Designing a minibinder against a DUF732 domain-containing protein

The target is a DUF732 domain-containing protein from Gordonia jinhuaensis.

Target sequence: MDDFFVSALRTEHLTFGDEATMVAAGKAVCSGLSNGKSSDEVEEGMRQASGLDPEDASKVVKWSLTVYCTSEMPHYYGLG

Starting binder sequence: SNLEPYKNPTEEEKRKFAEGVEEMLEPIKEALPVFKELKEKGMEEEVKESLKAPLKFWKETLEHAKVAFKGEQKELLEDLKKYIDKVQELVD

Predicted starting complex, target first:
């Protein structure tokens, strides 16, 4: 799944750092949400880790949810 | 899935739920062409595996939303169903 995550980011031109950096940042979204961070907090963390603008960093967060932690989608979107 | 929590929402709960559904739907629309491209590039099994849990969650959200909205938000829910069906086709 790590290769798939990186491939999705490359397709969307959302890459930053090396592959290990992107994967670690993506998994940090999931650990942040599971530890009680808000949607805003994990988006800020992604902006800082990636250097991407807010819109692009938010897209990376959403790719992280899809690939690594679908179970956090209710928390992130306020759906459950 | 348990439907009881969704049977008698307050108006505020319905507004927040609709906002969440709308926010969840937009990334699905944006990701669909990416999943199609990666499938075509030979990552078909990875696409199928990555979509199993999201598809289950999206379908459950649609079911819950139908109960909560009781006929309201028809355009939003039809749009959500449309994109769930498009994504399901990728894994079929």
């Amino acid at each position: 799944m790590d290769d798939f995550f990186v491939s999705a980011l490359r397709t969307e031109h959302l890459t930053f750092g090396d592959e290990a950096t992107m994967v670690a940042a993506g998994k940090a979204v999931c650990s942040g949400l599971s530890n009680g961070k808000s949607s805003d907090e994990v988006e800020e963390g992604m902006r800082q880790a990636s250097g991407l603008d807010p819109e692009d960093a938010s897209k990376v967060v959403k790719w992280s949810l899809t690939v690594y932690c679908t179970s956090e989608m209710p928390h992130y979107y306020g759906l459950g | 899935s348990n439907l009881e929590p969704y049977k008698n929402p307050t108006e505020e709960e319905k507004r927040k739920f609709a906002e969440g559904v709308e926010e969840m739907l937009e990334p699905i629309k944006e990701a669909l062409p990416v999943f199609k491209e990666l499938k075509e590039k030979g990552m078909e099994e990875e696409v199928k595996e990555s979509l199993k849990a999201p598809l289950k969650f999206w379908k459950e959200t649609l079911e819950h939303a139908k109960v909560a909205f009781k006929g309201e938000q028809k355009e939003l829910l039809e749009d959500l169903k449309k994109y769930i069906d498009k994504v399901q086709e990728l894994v079929d």

Every structure and outcome here is a computed prediction, and none comes from a laboratory measurement.

Step 1. Problem: With the starting binder as the reference, what verdict would you give A to M at position 53? Solution: Unfavourable; predicted binding drops sharply. In the binder's second helix, A53 rests against target T70, and methionine touches the same residue without finding another partner. The contacts do not explain the drop, though the spot may be too tight for a long side chain.

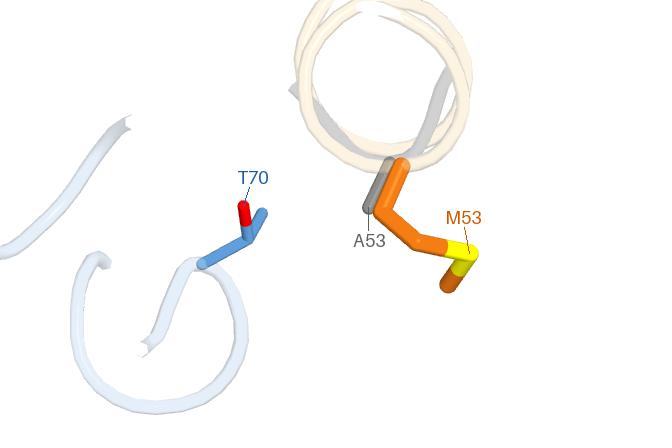
A to M at binder position 53 beside target T70, with the old side chain gray, the new one orange and target residues blue. Each close-up shows one of several predicted models, with close polar atoms joined by dashes; a bond that most other predictions lack is treated as absent in the text.

Step 2. Problem: If we swap F to Y at position 57, does the binder hold the target any differently? Solution: Yes, it is predicted to lose much of its hold. F57, also in the second helix, lies against target M73, P74 and L79. Tyrosine keeps P74 and picks up T70, but leaves M73 and L79. This hydrophobic patch probably has little to offer the added hydroxyl.

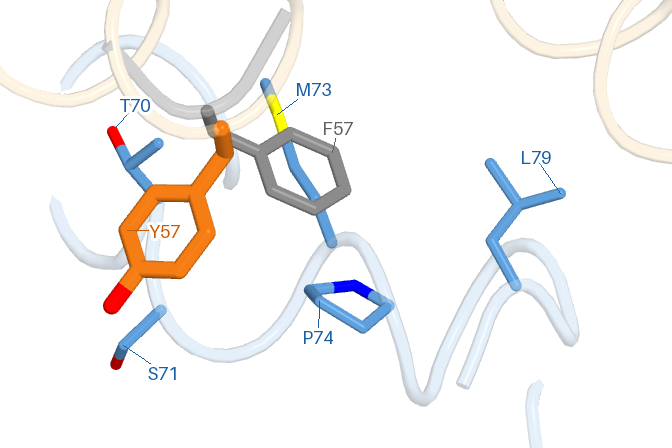
F to Y at position 57, with target T70, S71, M73, P74 and L79.

Step 3. Problem: Is binding enhanced by E to D at position 23? Solution: No, it is essentially unaltered in the prediction, and the reference stays. Both acidic side chains lean on target Y77 from the binder's first helix, so that contact seems to tolerate the loss of one methylene group.

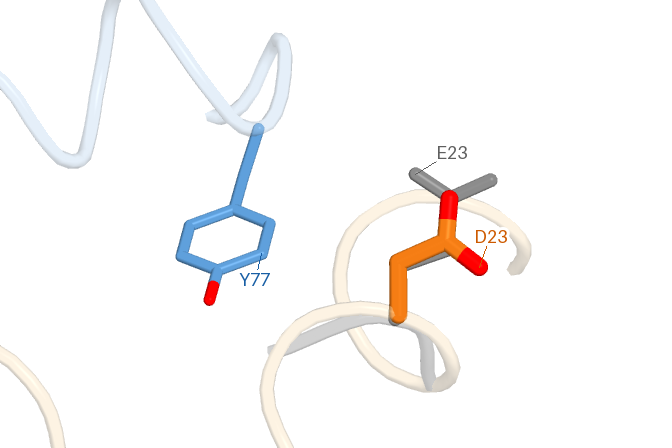
E to D at position 23, with target Y77.

Step 4. Problem: How would you judge E to F at position 46? Solution: Unfavourable; predicted binding falls a long way. E46, in the second helix, lies against target F4. Pairing two aromatic rings might sound attractive, but the variant cannot be placed reliably on the target, so its contacts offer no explanation.

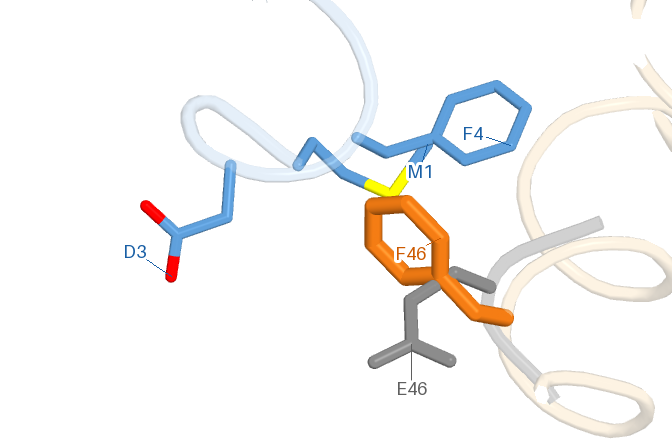
E to F at position 46, laid onto the reference's pose, with target M1, D3 and F4.

Step 5. Problem: Does L to T at position 38 change the binder's hold? Solution: Yes, the modelled hold is far weaker. From the first helix, L38 covers target F4, S7 and A8, while the shorter, more polar threonine reaches only F4. Binder E46 also leaves F4 and comes near target D3, another negative charge. Lost packing and repulsion may both contribute.

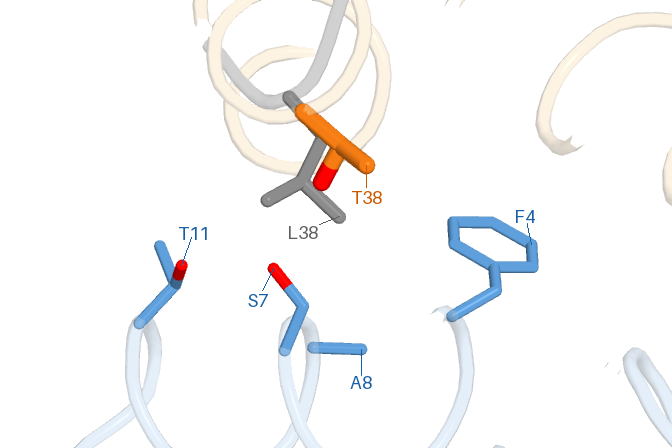
L to T at position 38, with target F4, S7, A8 and T11.

Step 6. Problem: Is binding enhanced by V to M at position 87? Solution: Yes, predicted binding is enhanced, and this variant becomes the reference. Neither side chain makes lasting contact with the target from this site in the third helix, and the only contact change is that binder P54 leaves target T66. That does not explain the gain. Methionine might settle the binder's own helices, but this is conjecture.

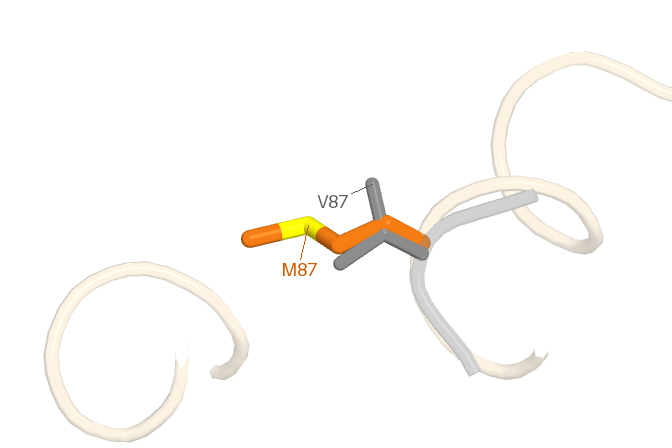
V to M at position 87, with no target residue close enough to be drawn.

Step 7. Problem: What verdict would you give L to I at position 38? Solution: Unfavourable; computed binding goes far below that of the reference, which now carries M87. Isoleucine touches target F4, S7 and A8, just as leucine does. However, binder M43 and E46 lose F4, and binder A53 loses target T70, while binder P54 gains target T66 and binder F57 gains T70. Branching next to the backbone, which threonine shares, may shift how the binder sits.

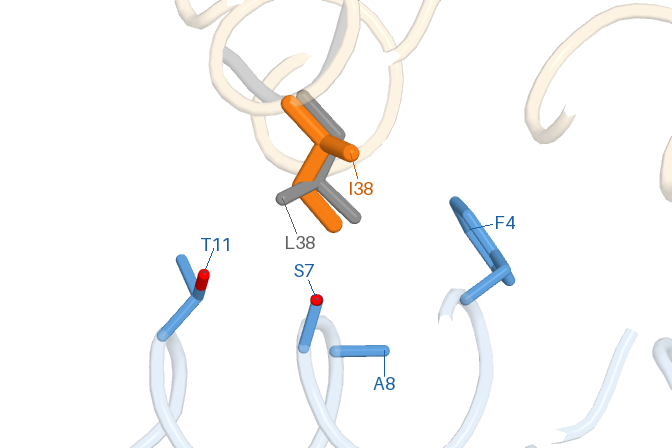
L to I at position 38, with target F4, S7, A8 and T11.

Step 8. Problem: If we swap A to V at position 31, does the binder hold on any differently? Solution: Yes, it loses hold in the prediction, clearly though not drastically. Both residues meet target W63 from the first helix, and no contact change accounts for the decline. Valine may crowd the tryptophan ring, and it is generally less comfortable in a helix than alanine.

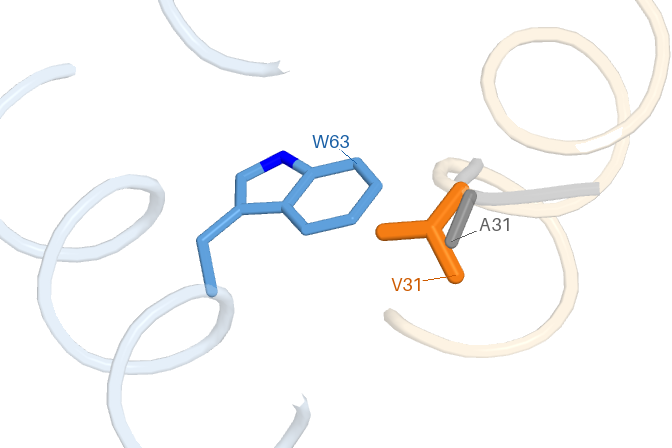
A to V at position 31, with target W63.

Step 9. Problem: Is binding enhanced by F to H at position 57? Solution: No, it is predicted to be greatly diminished. Where phenylalanine nestles against target M73, P74 and L79, the histidine variant yields no trustworthy arrangement of the complex. Taken with tyrosine in step 2, this suggests that the patch prefers a ring without polar atoms.

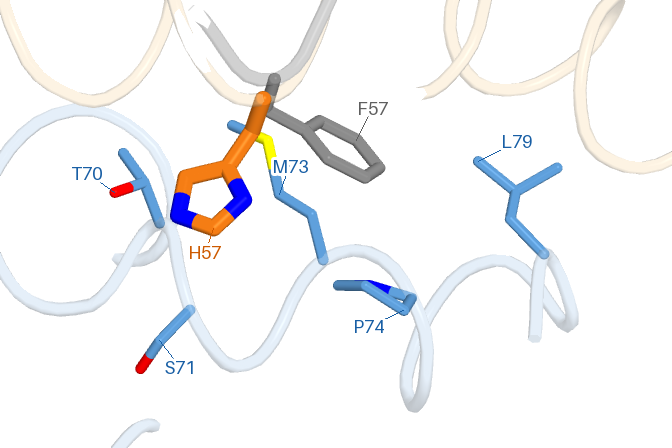
F to H at position 57, with target T70, S71, M73, P74 and L79.

Step 10. Problem: What is your verdict on S to Y at position 50? Solution: Unfavourable; modelled binding drops steeply. S50, in the second helix, touches target F4. Tyrosine keeps that contact, lies against target M1 and forms a hydrogen bond to its backbone, while binder E49 loses its own contact with M1. A bond to a chain end, which is often mobile, may be worth too little to offset the bulk beside F4.

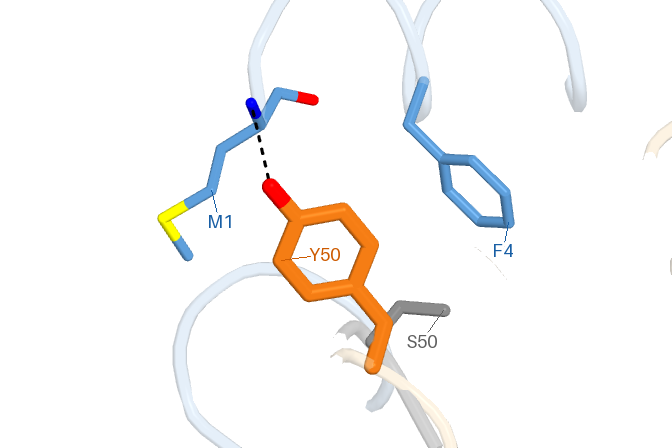
S to Y at position 50, with target M1 and F4.

Step 11. Problem: With E to L at position 46, does the binder grip the target any differently? Solution: Yes, its predicted grip is much poorer. Leucine meets target F4 as glutamate does, so the contacts leave the loss unexplained. Together with phenylalanine in step 4, it suggests that sitting beside an aromatic ring does not make this a site for a hydrophobic residue.

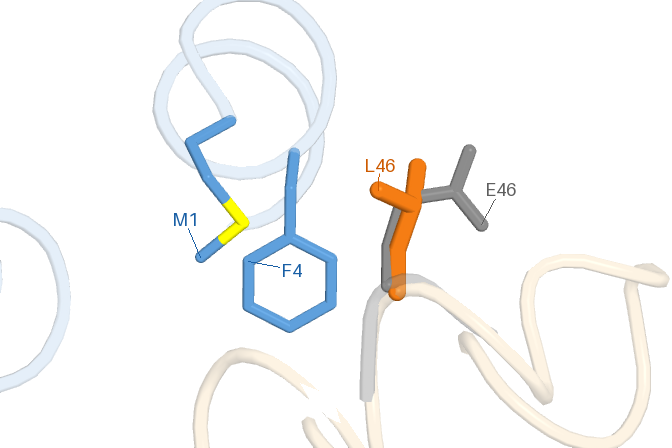
E to L at position 46, with target M1 and F4.

Step 12. Problem: Is binding enhanced by T to Y at position 61? Solution: No, computed binding is severely diminished. T61, in the second helix, only grazes L79, a loop residue near the end of the target chain. Tyrosine makes fuller contact with it, but binder M24 loses L79. The large ring seems to displace an existing partner that suits it better.

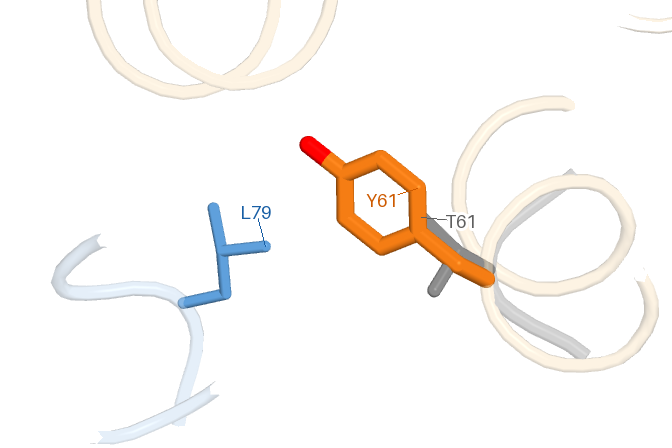
T to Y at position 61, with target L79.

Step 13. Problem: How would you judge L to A at position 38? Solution: Unfavourable; predicted binding goes down a great deal. Alanine keeps target F4 but gives up S7 and A8, and binder V47 loses F4. New contacts from binder P54 and F57 to target T66 and T70, respectively, do not compensate. Alanine is unbranched and suits helices, so the three substitutions here together point to a need for leucine's reach as well as its shape.

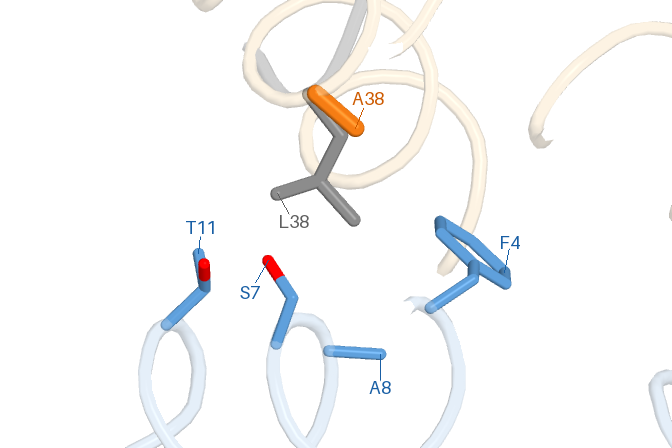
L to A at position 38, with target F4, S7, A8 and T11.

Step 14. Problem: If we swap M to D at position 24, does the binder hold on any differently? Solution: Yes, it is predicted to hold far less well. M24 extends from the first helix to target Y77 and L79, whereas the aspartate variant has no dependable placement. A short, charged side chain is probably a poor match for these largely nonpolar partners.

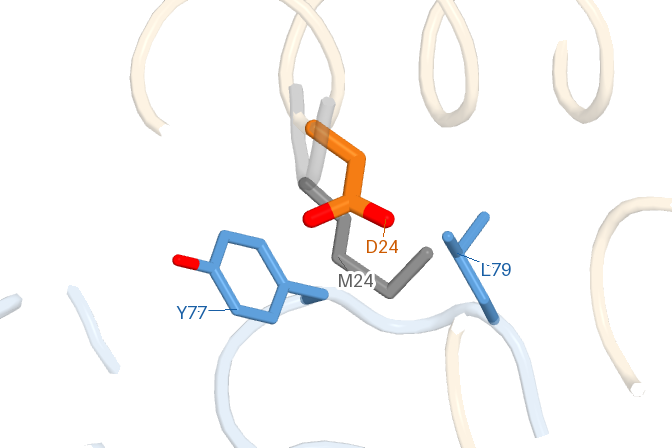
M to D at position 24, with target Y77 and L79.

Step 15. Problem: Is binding enhanced by E to D at position 46? Solution: No, modelled binding is heavily diminished. Aspartate keeps both the negative charge and the contact with target F4, so no lost partner explains the result. Since phenylalanine and leucine also fare badly, the site may need glutamate's length and polar tip together. Notice that the same shortening is tolerated at position 23.

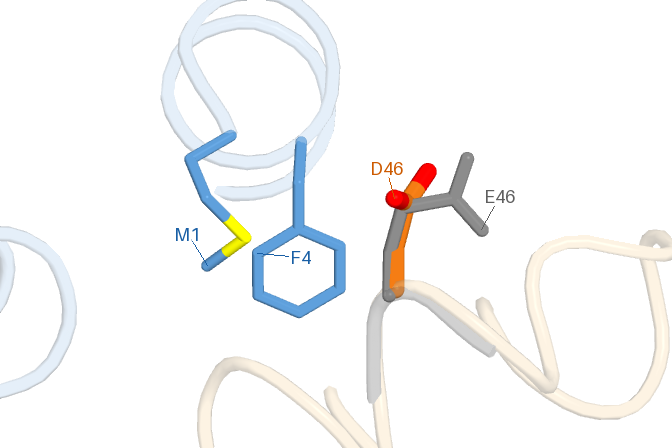
E to D at position 46, with target M1 and F4.

Step 16. Problem: What verdict would you give P to A at position 54? Solution: Unfavourable; predicted binding falls sharply. In the reference, P54 presses on target T70 from the second helix, but alanine only brushes it. Binder S50 gains a hydrogen bond to the backbone of target T66 and leaves target F4, while binder M43 loses target S7. Proline may both fill this space and shape the helix so that its neighbours meet the target.

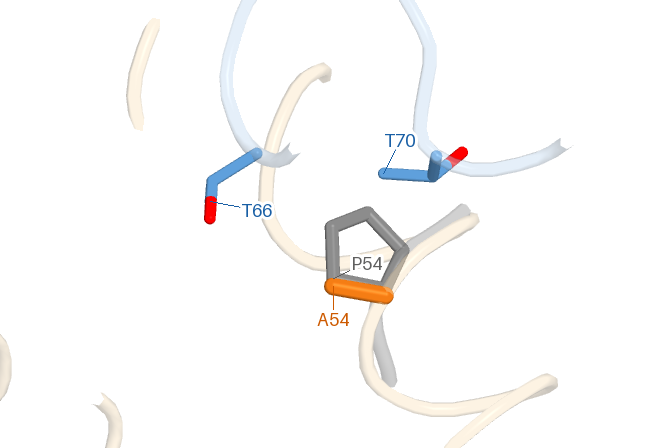
P to A at position 54, with target T66 and T70.

Step 17. Problem: If we swap P to F at position 27, does the binder hold the target any differently? Solution: Yes, it is predicted to hold on better, and this variant becomes the reference. From the first helix, P27 touches only target K62, while phenylalanine also reaches W63 and T66. Binder E23 now lies against K62 and forms a salt bridge with it, though it also approaches the like-charged target E43. The ring plausibly fills space that proline leaves open, and removing proline may also ease the helix.

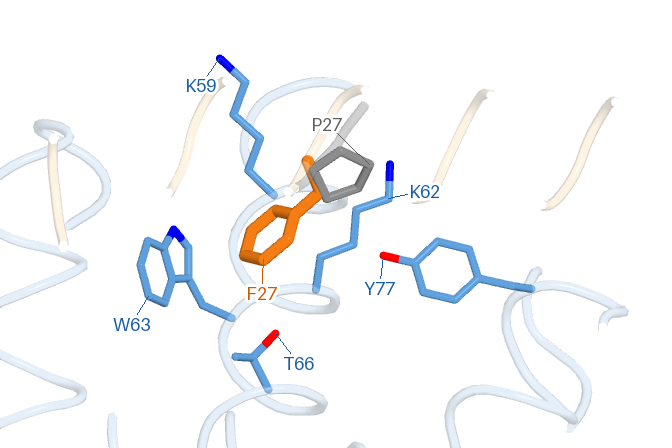
P to F at position 27, with target K59, K62, W63, T66 and Y77.

The best design overall carries two substitutions, V to M at position 87 and P to F at position 27. Its predicted binding is far better than that of the starting binder, and its interface is modelled with confidence.

Final binder sequence: SNLEPYKNPTEEEKRKFAEGVEEMLEFIKEALPVFKELKEKGMEEEVKESLKAPLKFWKETLEHAKVAFKGEQKELLEDLKKYIDKMQELVD

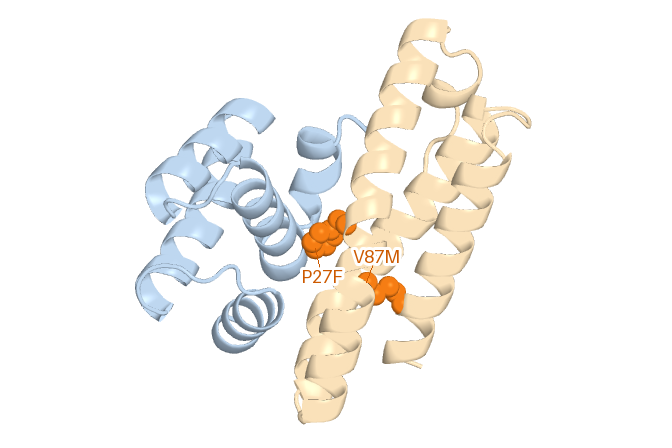
The whole final complex, with the target pale blue, the binder pale orange and the side chains that differ from the start as orange spheres.

What, then, does this target want from a binder? The predictions favour close, mostly nonpolar packing from the first two helices onto three patches. Around target F4, S7 and A8, they favour leucine at binder position 38, glutamate at 46 and a small residue such as serine at 50, with binder F35, M43 and V47 completing the enclosure of F4.

Around target K62, W63, T66 and T70, they favour a large ring at binder position 27, alanine at 31 and 53, and proline at 54. Binder V34 and F35 also meet W63, while binder E23 and E30 form salt bridges with target K62 and K59. Toward the end of the target chain, they favour phenylalanine at binder position 57 against M73, P74 and L79, and a long nonpolar side chain at 24 against Y77 and L79. Away from the interface, methionine is preferred to valine at 87.

The predictions argue against polar rings at 57, a short acid at 24, extra bulk at 31, 50, 53 or 61, and even conservative replacements at 38 and 46. They also caution against trusting a new hydrogen bond or contact that comes at the expense of existing packing.